The starting design is a 126-residue nanobody that sits against a transcriptional regulator of the Lrp/AsnC family.

Target: MDKVDELDLKIIRELQKDARKSYRDIASKVKVAEGTVYNRVSKLREIGAITGFILNIDYSKLGYDLTALIGLVVEGGHLPEIEEAIAREPNVSAVYDVTGEYDAIIVAKFKNRSDLNDFIKNLLAMDNVRRTYTMIVLNILKEEHGVII

Starting binder: EVQLLESGGGLVQPGGSLRLSCAASGFTFRYFAMSWVRQAPGKGPEWVSGIYALSGKAYYADSVQGRFTISRDNSKNTLYLQMNSLRAEDTAVYYCARHDGGHIYEEGANLSSDSRGQGTLVTVSS

Backbone model:
């Protein structure tokens, strides 16, 4: 069985609560043997359902006070390479290929206005980028990497 | 075809300075993060520094922090490494490398030879 089943989901939920939980603690909670948890986590990594672990960070505590949503309009046929280039940038948290009047939506964080201005200038300097539309985020009510399953 | 050509190496005394260059062709240079990797005689490759394409944000190995400065000129398709306060342990062949994605920290030191040039030798000796 290489599909995600209900036991796998229970294990994932425990890891979502605290990714540092021991397999013993997870096994106790989901009422299986510790070896079963080990095997299921190994399977989930092998099939690519679990791709890694990250920290939840309040970036404002690290001086990232500006968040921008940036719409892009790109000349036809060049969008994938431009999206990939933008996705490599460390201050970019999301790049979405979207429907509608924009071709892509970028979510990025910045420490100051100078960094934001430089980033926008560099986007507009890319060949085949026709337009950008920058929305400065006034307040963040919720910003989560994942969702509750 | 990705082509990277390093230059600017040479013999220099301890405490001296050198500026390395890497001319890039065969790909859209401004779309890719770039790094410098060095290999001392008889040792494995060691990541030195990396720089992102759009932000220009730069990172350095602890061993060179404060002494080396990475930069790029996207209009000239050229990557640079300014090396100051050189030490004997900086003696190595220096390669520039292209990153195809992911983090540019120490993980980039394992790039295949198809993603780096022939290198330029830096010798720091009295």
């Amino acid at each position: 069985m290489d599909k995600v089943d209900e036991l796998d989901l229970k294990i994932i939920r425990e890891l979502q609560k605290d990714a540092r939980k021991s397999y013993r603690d997870i096994a106790s909670k989901v009422k299986v043997a510790e070896g079963t948890v080990y095997n299921r986590v190994s399977k989930l990594r092998e099939i690519g359902a679990i791709t890694g672990f990250i920290l939840n960070i309040d970036y404002s505590k690290l001086g990232y006070d500006l968040t921008a949503l940036i719409g892009l309009v790109v000349e036809g046929g060049h969008l994938p390479e431009i999206e990939e280039a933008i996705a490599r940038e460390p201050n970019v948290s999301a790049v979405y290929d979207v429907t509608g009047e924009y071709d892509a939506i970028i979510v990025a964080k910045f420490k100051n206005r100078s960094d934001l201005n430089d980033f926008i200038k560099n986007l507009l300097a890319m060949d085949n980028v026709r337009r950008t539309y920058t929305m400065i985020v006034l307040n963040i009510l919720k910003e989560e990497h994942g969702v509750i399953i | 075809e990705v082509q990277l050509l390093e230059s600017g190496g040479g013999l220099v005394q301890p405490g001296g300075s050198l500026r390395l260059s890497c001319a890039a062709s065969g790909f859209t240079f401004r779309y890719f993060a770039m790094s410098w990797v060095r290999q001392a005689p008889g040792k494995g490759p060691e990541w030195v520094s990396g720089i992102y394409a759009l932000s220009g944000k730069a990172y350095y190995a602890d061993s060179v922090q404060g002494r080396f400065t990475i930069s790029r000129d996207n209009s000239k398709n050229t990557l640079y490494l300014q090396m100051n306060s050189l030490r004997a342990e900086d003696t190595a062949v220096y390669y520039c490398a292209r990153h195809d994605g992911g983090h540019i920290y120490e993980e980039g030191a394992n790039l295949s030879s198809d993603s780096r040039g022939q290198g330029t030798l830096v010798t720091v000796s009295s």

Numbering is sequential along each chain, not by an antibody scheme. In the binder's CDR1, Tyr31 rests on target helix residues Glu81 and Ala85 and on nearby Met126, while Phe32 lies against target Arg88. In CDR2, Tyr52 meets target Pro90, and the backbone of residues 53 to 55 hydrogen-bonds to target Glu89. CDR3 reaches target Arg88 through the backbone of Asp100.

All structures and outcomes here are computed predictions, not laboratory measurements. Each variant mutates the best binder so far, called the reference, and its mutations carry forward only if it ranks higher.

## Positions 31, 52 and 55

Problem: Does p.Tyr31Ile/p.Tyr52Lys/p.Ser55Phe reduce affinity for the target?

Solution: Yes, predicted affinity falls sharply. The binder gives up two contacting rings and the hydroxyl that bonds to target Glu89. No reliable pose emerges, and no single mutation can be blamed.

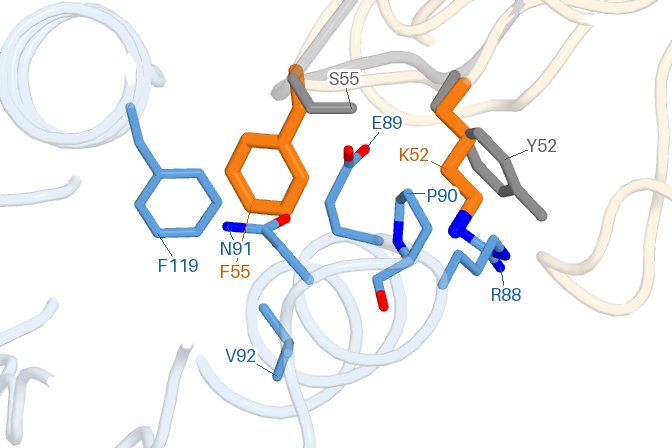
Binder mutations p.Ser55Phe/p.Tyr52Lys are laid onto the reference pose, old side chains gray and new ones orange, with target Glu89, Pro90 and Phe119 in blue. Throughout, dashed lines are the polar contacts of just the one model drawn; only those that persist from model to model count as bonds in the text.

## Positions 52, 55 and 100

Problem: How does p.Tyr52Phe/p.Ser55His/p.Asp100Trp change affinity?

Solution: It is predicted to lower it greatly. Bulky rings replace small residues that hydrogen-bond to target Glu89 and Arg88. Crowding is plausible, but the variant's placement is too uncertain to tell.

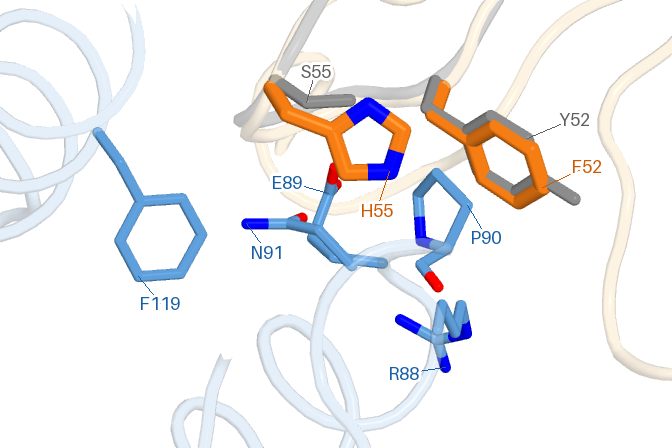
Mutations p.Tyr52Phe/p.Ser55His are laid onto the reference pose near target Glu89 and Pro90.

## Position 31

Problem: Does p.Tyr31Phe weaken the interaction?

Solution: Yes, the modelled interaction weakens, and the pose becomes uncertain. Only a hydroxyl is removed. Since binder Tyr31 bonds to target Arg88 through its backbone, its contacts do not explain the loss.

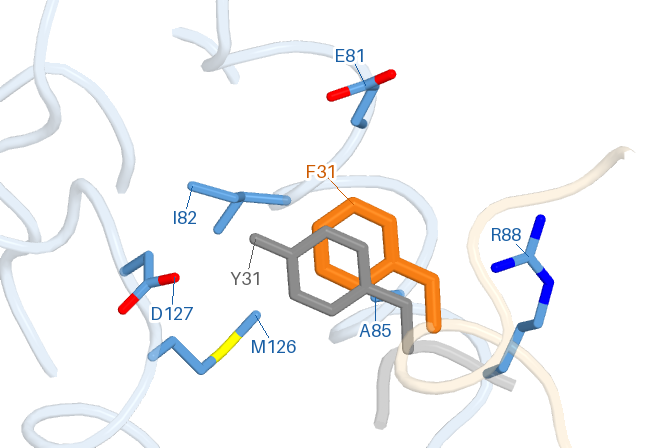
Mutation p.Tyr31Phe appears with target Glu81, Ala85 and Met126.

## Position 99

Problem: Is binding better after p.His99Gln, or not?

Solution: Not better; predicted binding is about unchanged. The histidine has no stable contact, and glutamine only grazes target Arg88. Binder Lys57 loses its hydrogen bond to target Tyr64, apparently at little cost.

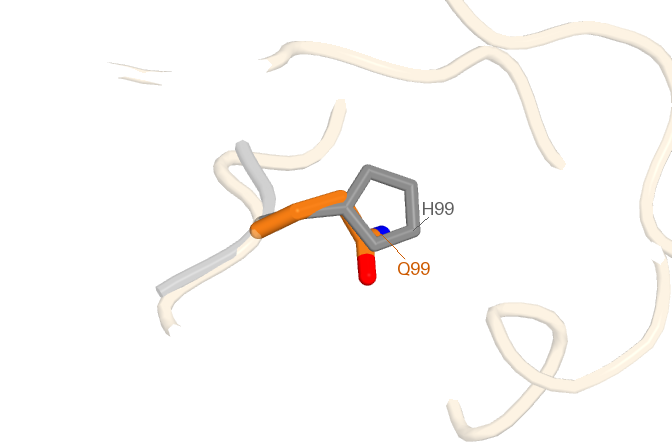
Mutation p.His99Gln is shown with no target residue near enough to draw.

## Position 54

Problem: Where does p.Leu54Ile stand relative to the reference?

Solution: Ahead in predicted binding, so it becomes the reference. Isoleucine keeps leucine's backbone bonds and its packing against target Ile86, Glu89 and Met126, and adds Ala85, Phe119 and Leu123. Binder Tyr31 also gains target Ile82. Branching nearer the backbone seems to suit this largely hydrophobic patch.

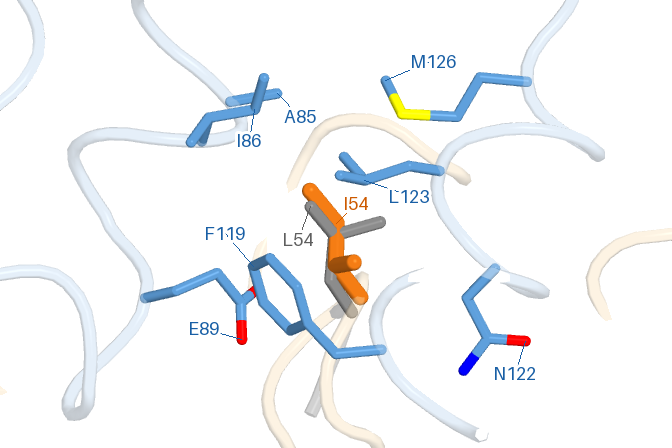
Mutation p.Leu54Ile appears among target Ile86, Phe119, Leu123 and Met126.

## Positions 57 and 101

Problem: Is p.Lys57Ser/p.Gly101Thr an upgrade?

Solution: Yes, a predicted upgrade, and both mutations carry forward. Binder Lys57, by now only brushing target Tyr64 and Pro90, gives way to a serine with no stable contact, while Thr101 lightly touches target Arg88. These faint changes explain little, and neither can take sole credit.

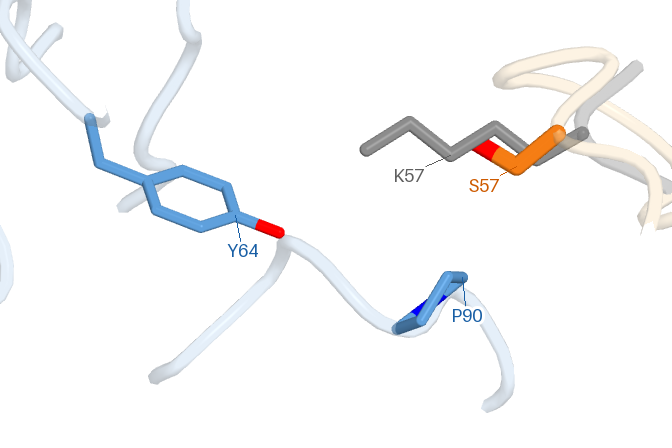
Mutation p.Lys57Ser is shown near target Tyr64 and Pro90.

## Positions 31, 53 and 59

Problem: Does p.Tyr31Lys/p.Ala53Leu/p.Tyr59Leu reduce affinity?

Solution: Yes, computed affinity drops steeply, with no dependable pose. Lysine may be a poor substitute for a ring lying on target Ile82, Ala85 and Met126, and binder Leu53 may crowd target Glu89. The effects cannot be separated.

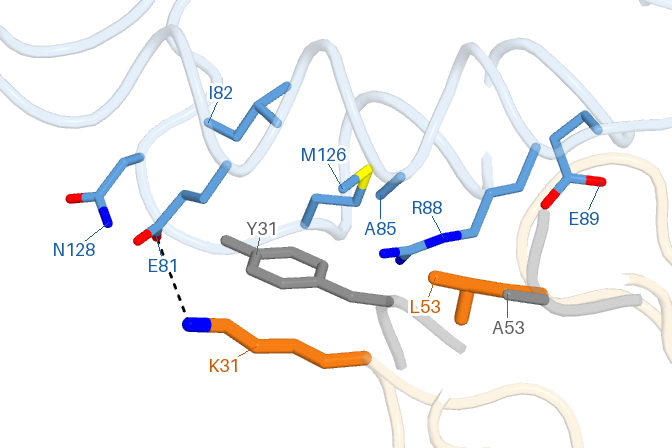
Mutations p.Tyr31Lys/p.Ala53Leu appear with target Ala85, Glu89 and Met126.

## Positions 56 and 102

Problem: How does p.Gly56Leu/p.Gly102Pro change affinity?

Solution: It is expected to leave it about unchanged. Binder Leu56 skims target Asn122, and Pro102 settles against target Arg88, which glycine only brushes. The extra contact brings no clear gain.

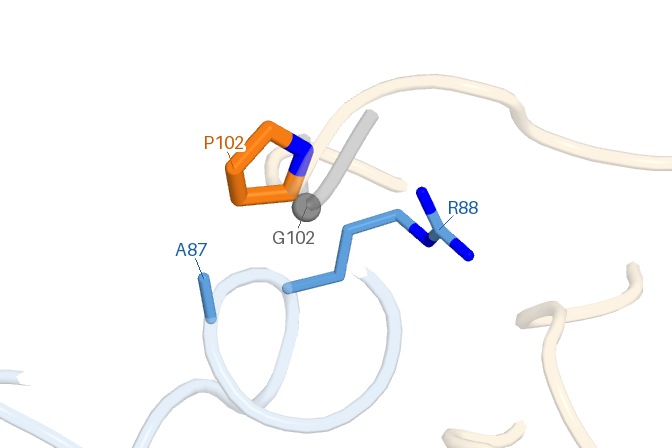
Mutation p.Gly102Pro is shown beside target Ala87 and Arg88.

## Positions 52 and 53

Problem: Does p.Tyr52Trp/p.Ala53Thr weaken the interaction?

Solution: Yes, the predicted interaction is much weaker. Yet binder Trp52 still covers target Glu89 and Pro90 and adds a hydrogen bond to the Arg88 backbone, while binder Thr53 keeps its backbone bond. The contacts do not explain this, though larger side chains might strain the loop.

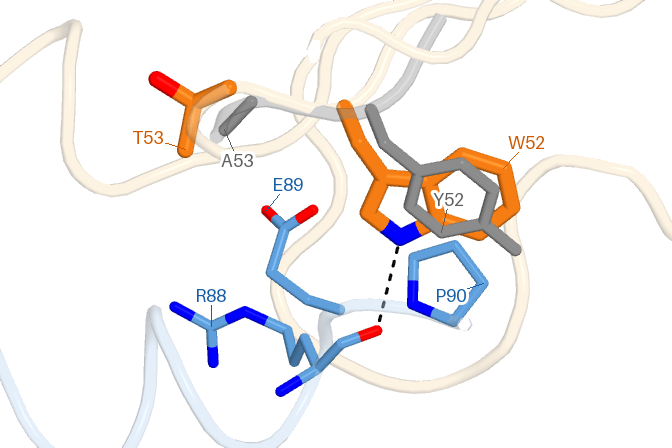
Mutations p.Tyr52Trp/p.Ala53Thr appear with target Arg88, Glu89 and Pro90.

## Positions 52, 54 and 101

Problem: Is binding better after p.Tyr52Asn/p.Ile54Leu/p.Thr101Tyr, or not?

Solution: Not. Predicted binding is far worse, and the pose is unresolved. The variant removes the ring on target Pro90, restores the less favored leucine and adds bulk near target Arg88. Any of these could contribute.

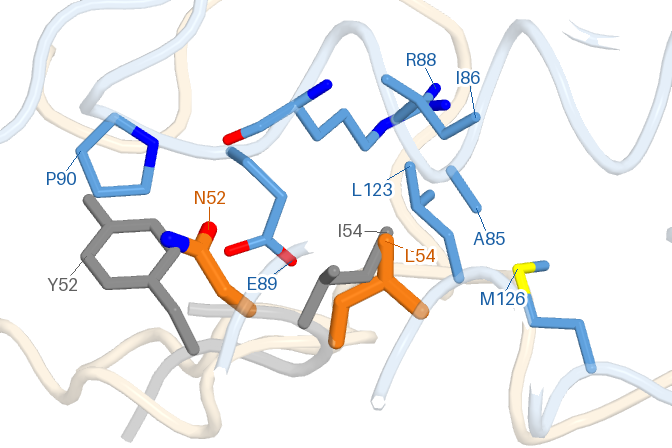
Mutations p.Ile54Leu/p.Tyr52Asn are shown with target Ile86, Pro90 and Leu123.

## Position 55

Problem: Where does p.Ser55Thr stand against the reference?

Solution: Level with it in predicted binding. Threonine preserves the bonds to target Glu89 and the contact with Phe119, suggesting that either small hydroxyl side chain serves. Binder Arg30 loses its packing against target Met126. Serine stays.

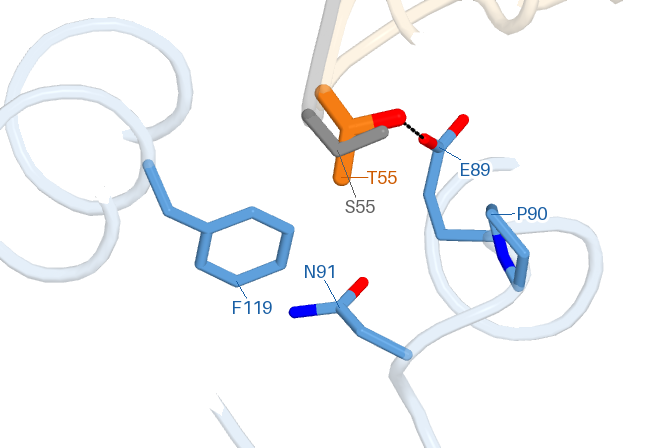
Mutation p.Ser55Thr appears beside target Glu89 and Phe119.

## Position 53

Problem: Is p.Ala53Tyr an upgrade?

Solution: No, a predicted downgrade. Tyrosine bonds to the backbone of target Asn122, but alanine's backbone bond to target Glu89 disappears, as does binder Arg30's packing against target Met126. The large ring probably displaces the loop.

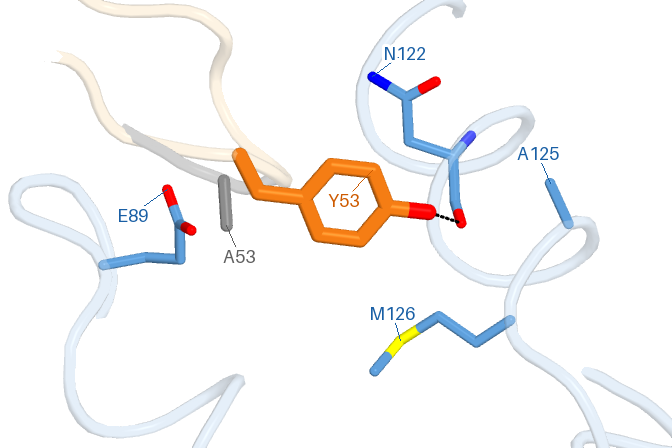
Mutation p.Ala53Tyr is shown with target Glu89, Asn122 and Met126.

## Positions 31, 52 and 59

Problem: Does p.Tyr31Ile/p.Tyr52Phe/p.Tyr59Met reduce affinity?

Solution: Yes, modelled affinity decreases greatly. Binder Ile31 lacks tyrosine's contact with target Ile82 and its backbone bond to target Arg88. Binder Phe52 keeps the old packing, while Met59 loses a faint touch on target Pro90. Position 31 is a plausible cause, but is not isolated here.

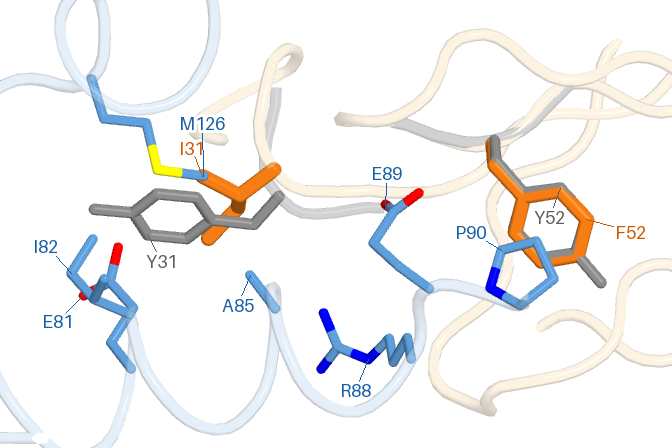
Mutations p.Tyr31Ile/p.Tyr52Phe appear with target Ile82, Arg88 and Pro90.

## Positions 32, 54 and 102

Problem: How does p.Phe32Tyr/p.Ile54Tyr/p.Gly102Asp change affinity?

Solution: It lowers predicted affinity severely, leaving no trustworthy pose. Binder Tyr54 may be too large for the patch that isoleucine fills, although both other mutations alter the surroundings of target Arg88.

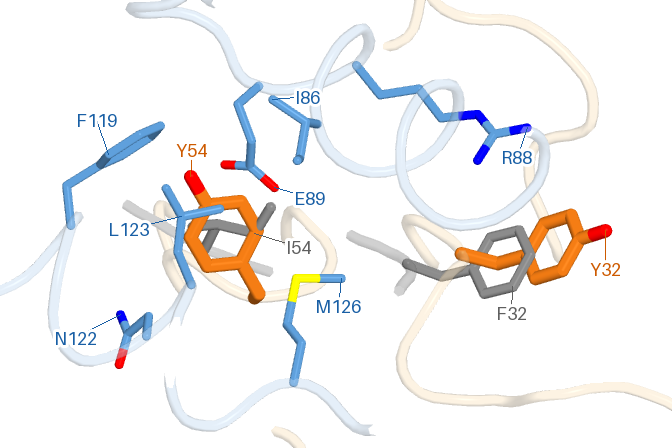
Mutations p.Ile54Tyr/p.Phe32Tyr are shown with target Ile86, Arg88 and Phe119.

## Positions 33, 56 and 101

Problem: Does p.Ala33Pro/p.Gly56Leu/p.Thr101Ser weaken the interaction?

Solution: No, the predicted interaction tightens greatly, and all three join the reference. Binder Pro33 presses against target Arg88, where alanine has no stable contact. Binder Leu56 grazes target Glu89 and Asn122, and binder Ser101 keeps a light touch on target Arg88. Proline may also stiffen CDR1, but the gain belongs to the set.

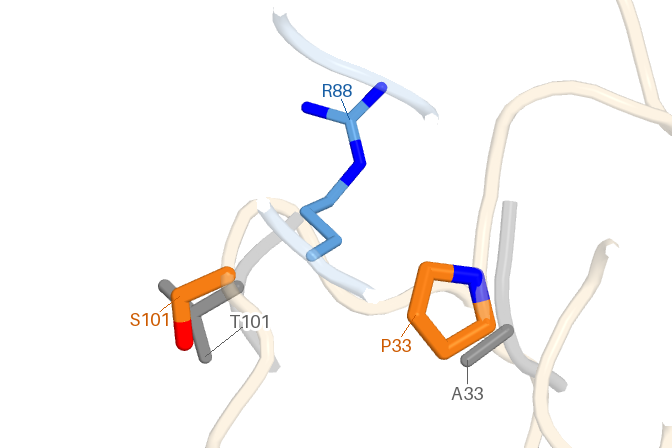
Mutations p.Ala33Pro/p.Thr101Ser appear beside target Arg88.

## Position 58

Problem: Is binding better after p.Ala58Thr, or not?

Solution: Not better; computed binding holds about steady. Neither side chain makes a lasting target contact, which probably explains the indifference.

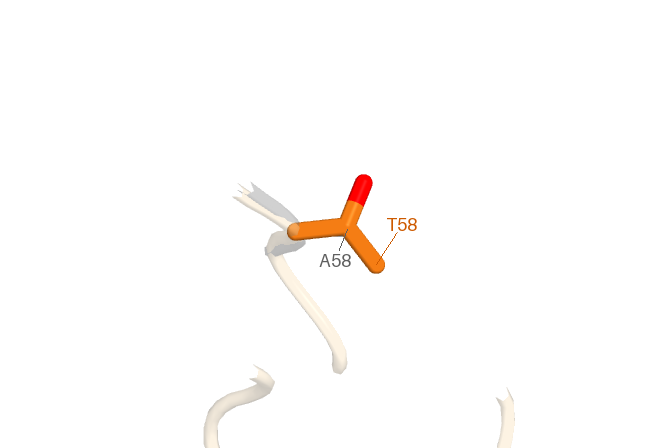
Mutation p.Ala58Thr is shown with no target residue within drawing range.

## Position 102

Problem: Where does p.Gly102Pro alone stand relative to the reference?

Solution: About level in the prediction. Proline again turns a glancing contact with target Arg88 into packing without a clear benefit, so glycine stays.

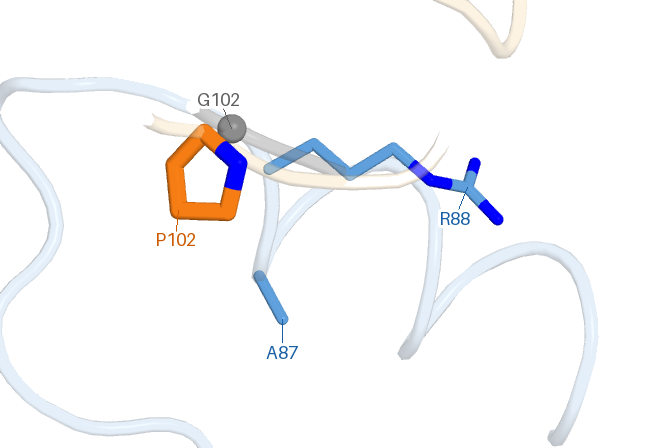
Mutation p.Gly102Pro appears with target Ala87 and Arg88.

## Positions 32 and 55

Problem: Is p.Phe32Leu/p.Ser55Arg an upgrade?

Solution: No, a computed downgrade. Binder Leu32 still lies against target Arg88. Binder Arg55 gains a salt bridge to target Asp115 and contact with Asn91, but loses serine's side-chain bond to target Glu89. That loss, or the missing ring at 32, may outweigh the gains.

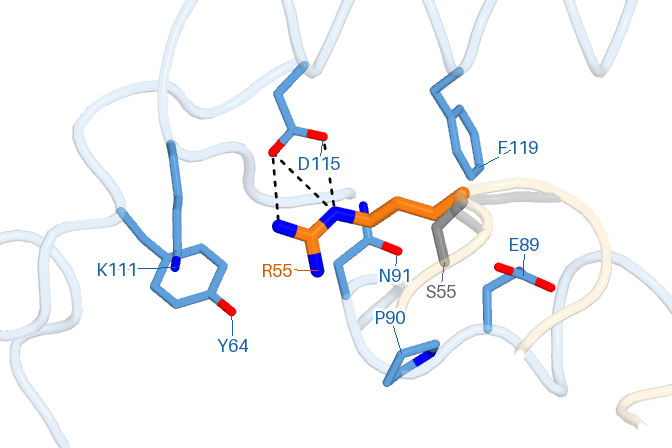
Mutation p.Ser55Arg is shown with target Glu89, Asn91 and Asp115.

## What the target wants

The best design carries p.Ala33Pro/p.Leu54Ile/p.Gly56Leu/p.Lys57Ser/p.Gly101Ser. It has a confidently modelled interface and is predicted to bind far better than the start.

Final binder: EVQLLESGGGLVQPGGSLRLSCAASGFTFRYFPMSWVRQAPGKGPEWVSGIYAISLSAYYADSVQGRFTISRDNSKNTLYLQMNSLRAEDTAVYYCARHDSGHIYEEGANLSSDSRGQGTLVTVSS

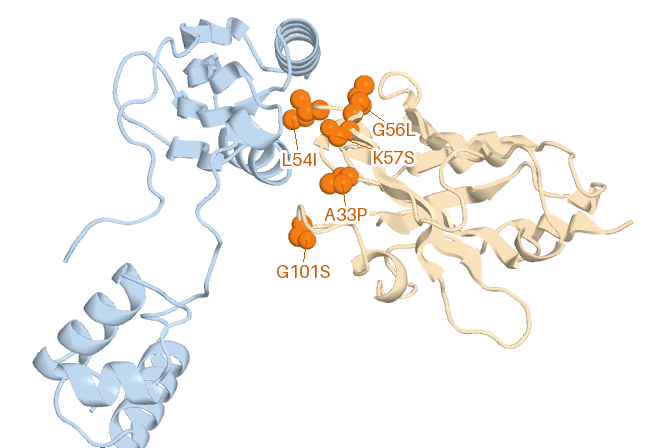
The final complex shows the target in pale blue and the binder in pale orange, with side chains that differ from the start as orange spheres.

The predictions favor an interface carried by CDR1 and CDR2. In CDR1, they prefer tyrosine at 31, even over phenylalanine, across target Glu81, Ile82, Ala85 and Met126, with binder Phe32 and Pro33 against target Arg88. In CDR2, they favor Tyr52 on target Pro90 and isoleucine at 54 among target Ile86, Phe119, Leu123 and Met126. A small alanine at binder position 53 and serine or threonine at 55 preserve the hydrogen bonds to target Glu89. Binder Pro33, Leu56, Ser57 and Ser101 are supported only as parts of combinations.

The predictions disfavor bulk at 53 or 55, and every variant replacing binder Tyr31 or Tyr52 ranks lower, although Tyr52 is never changed alone. Single mutations tried at 58, 99 and 102 matter little. An added hydrogen bond or salt bridge appears to be a poor trade when it costs a bond to target Glu89.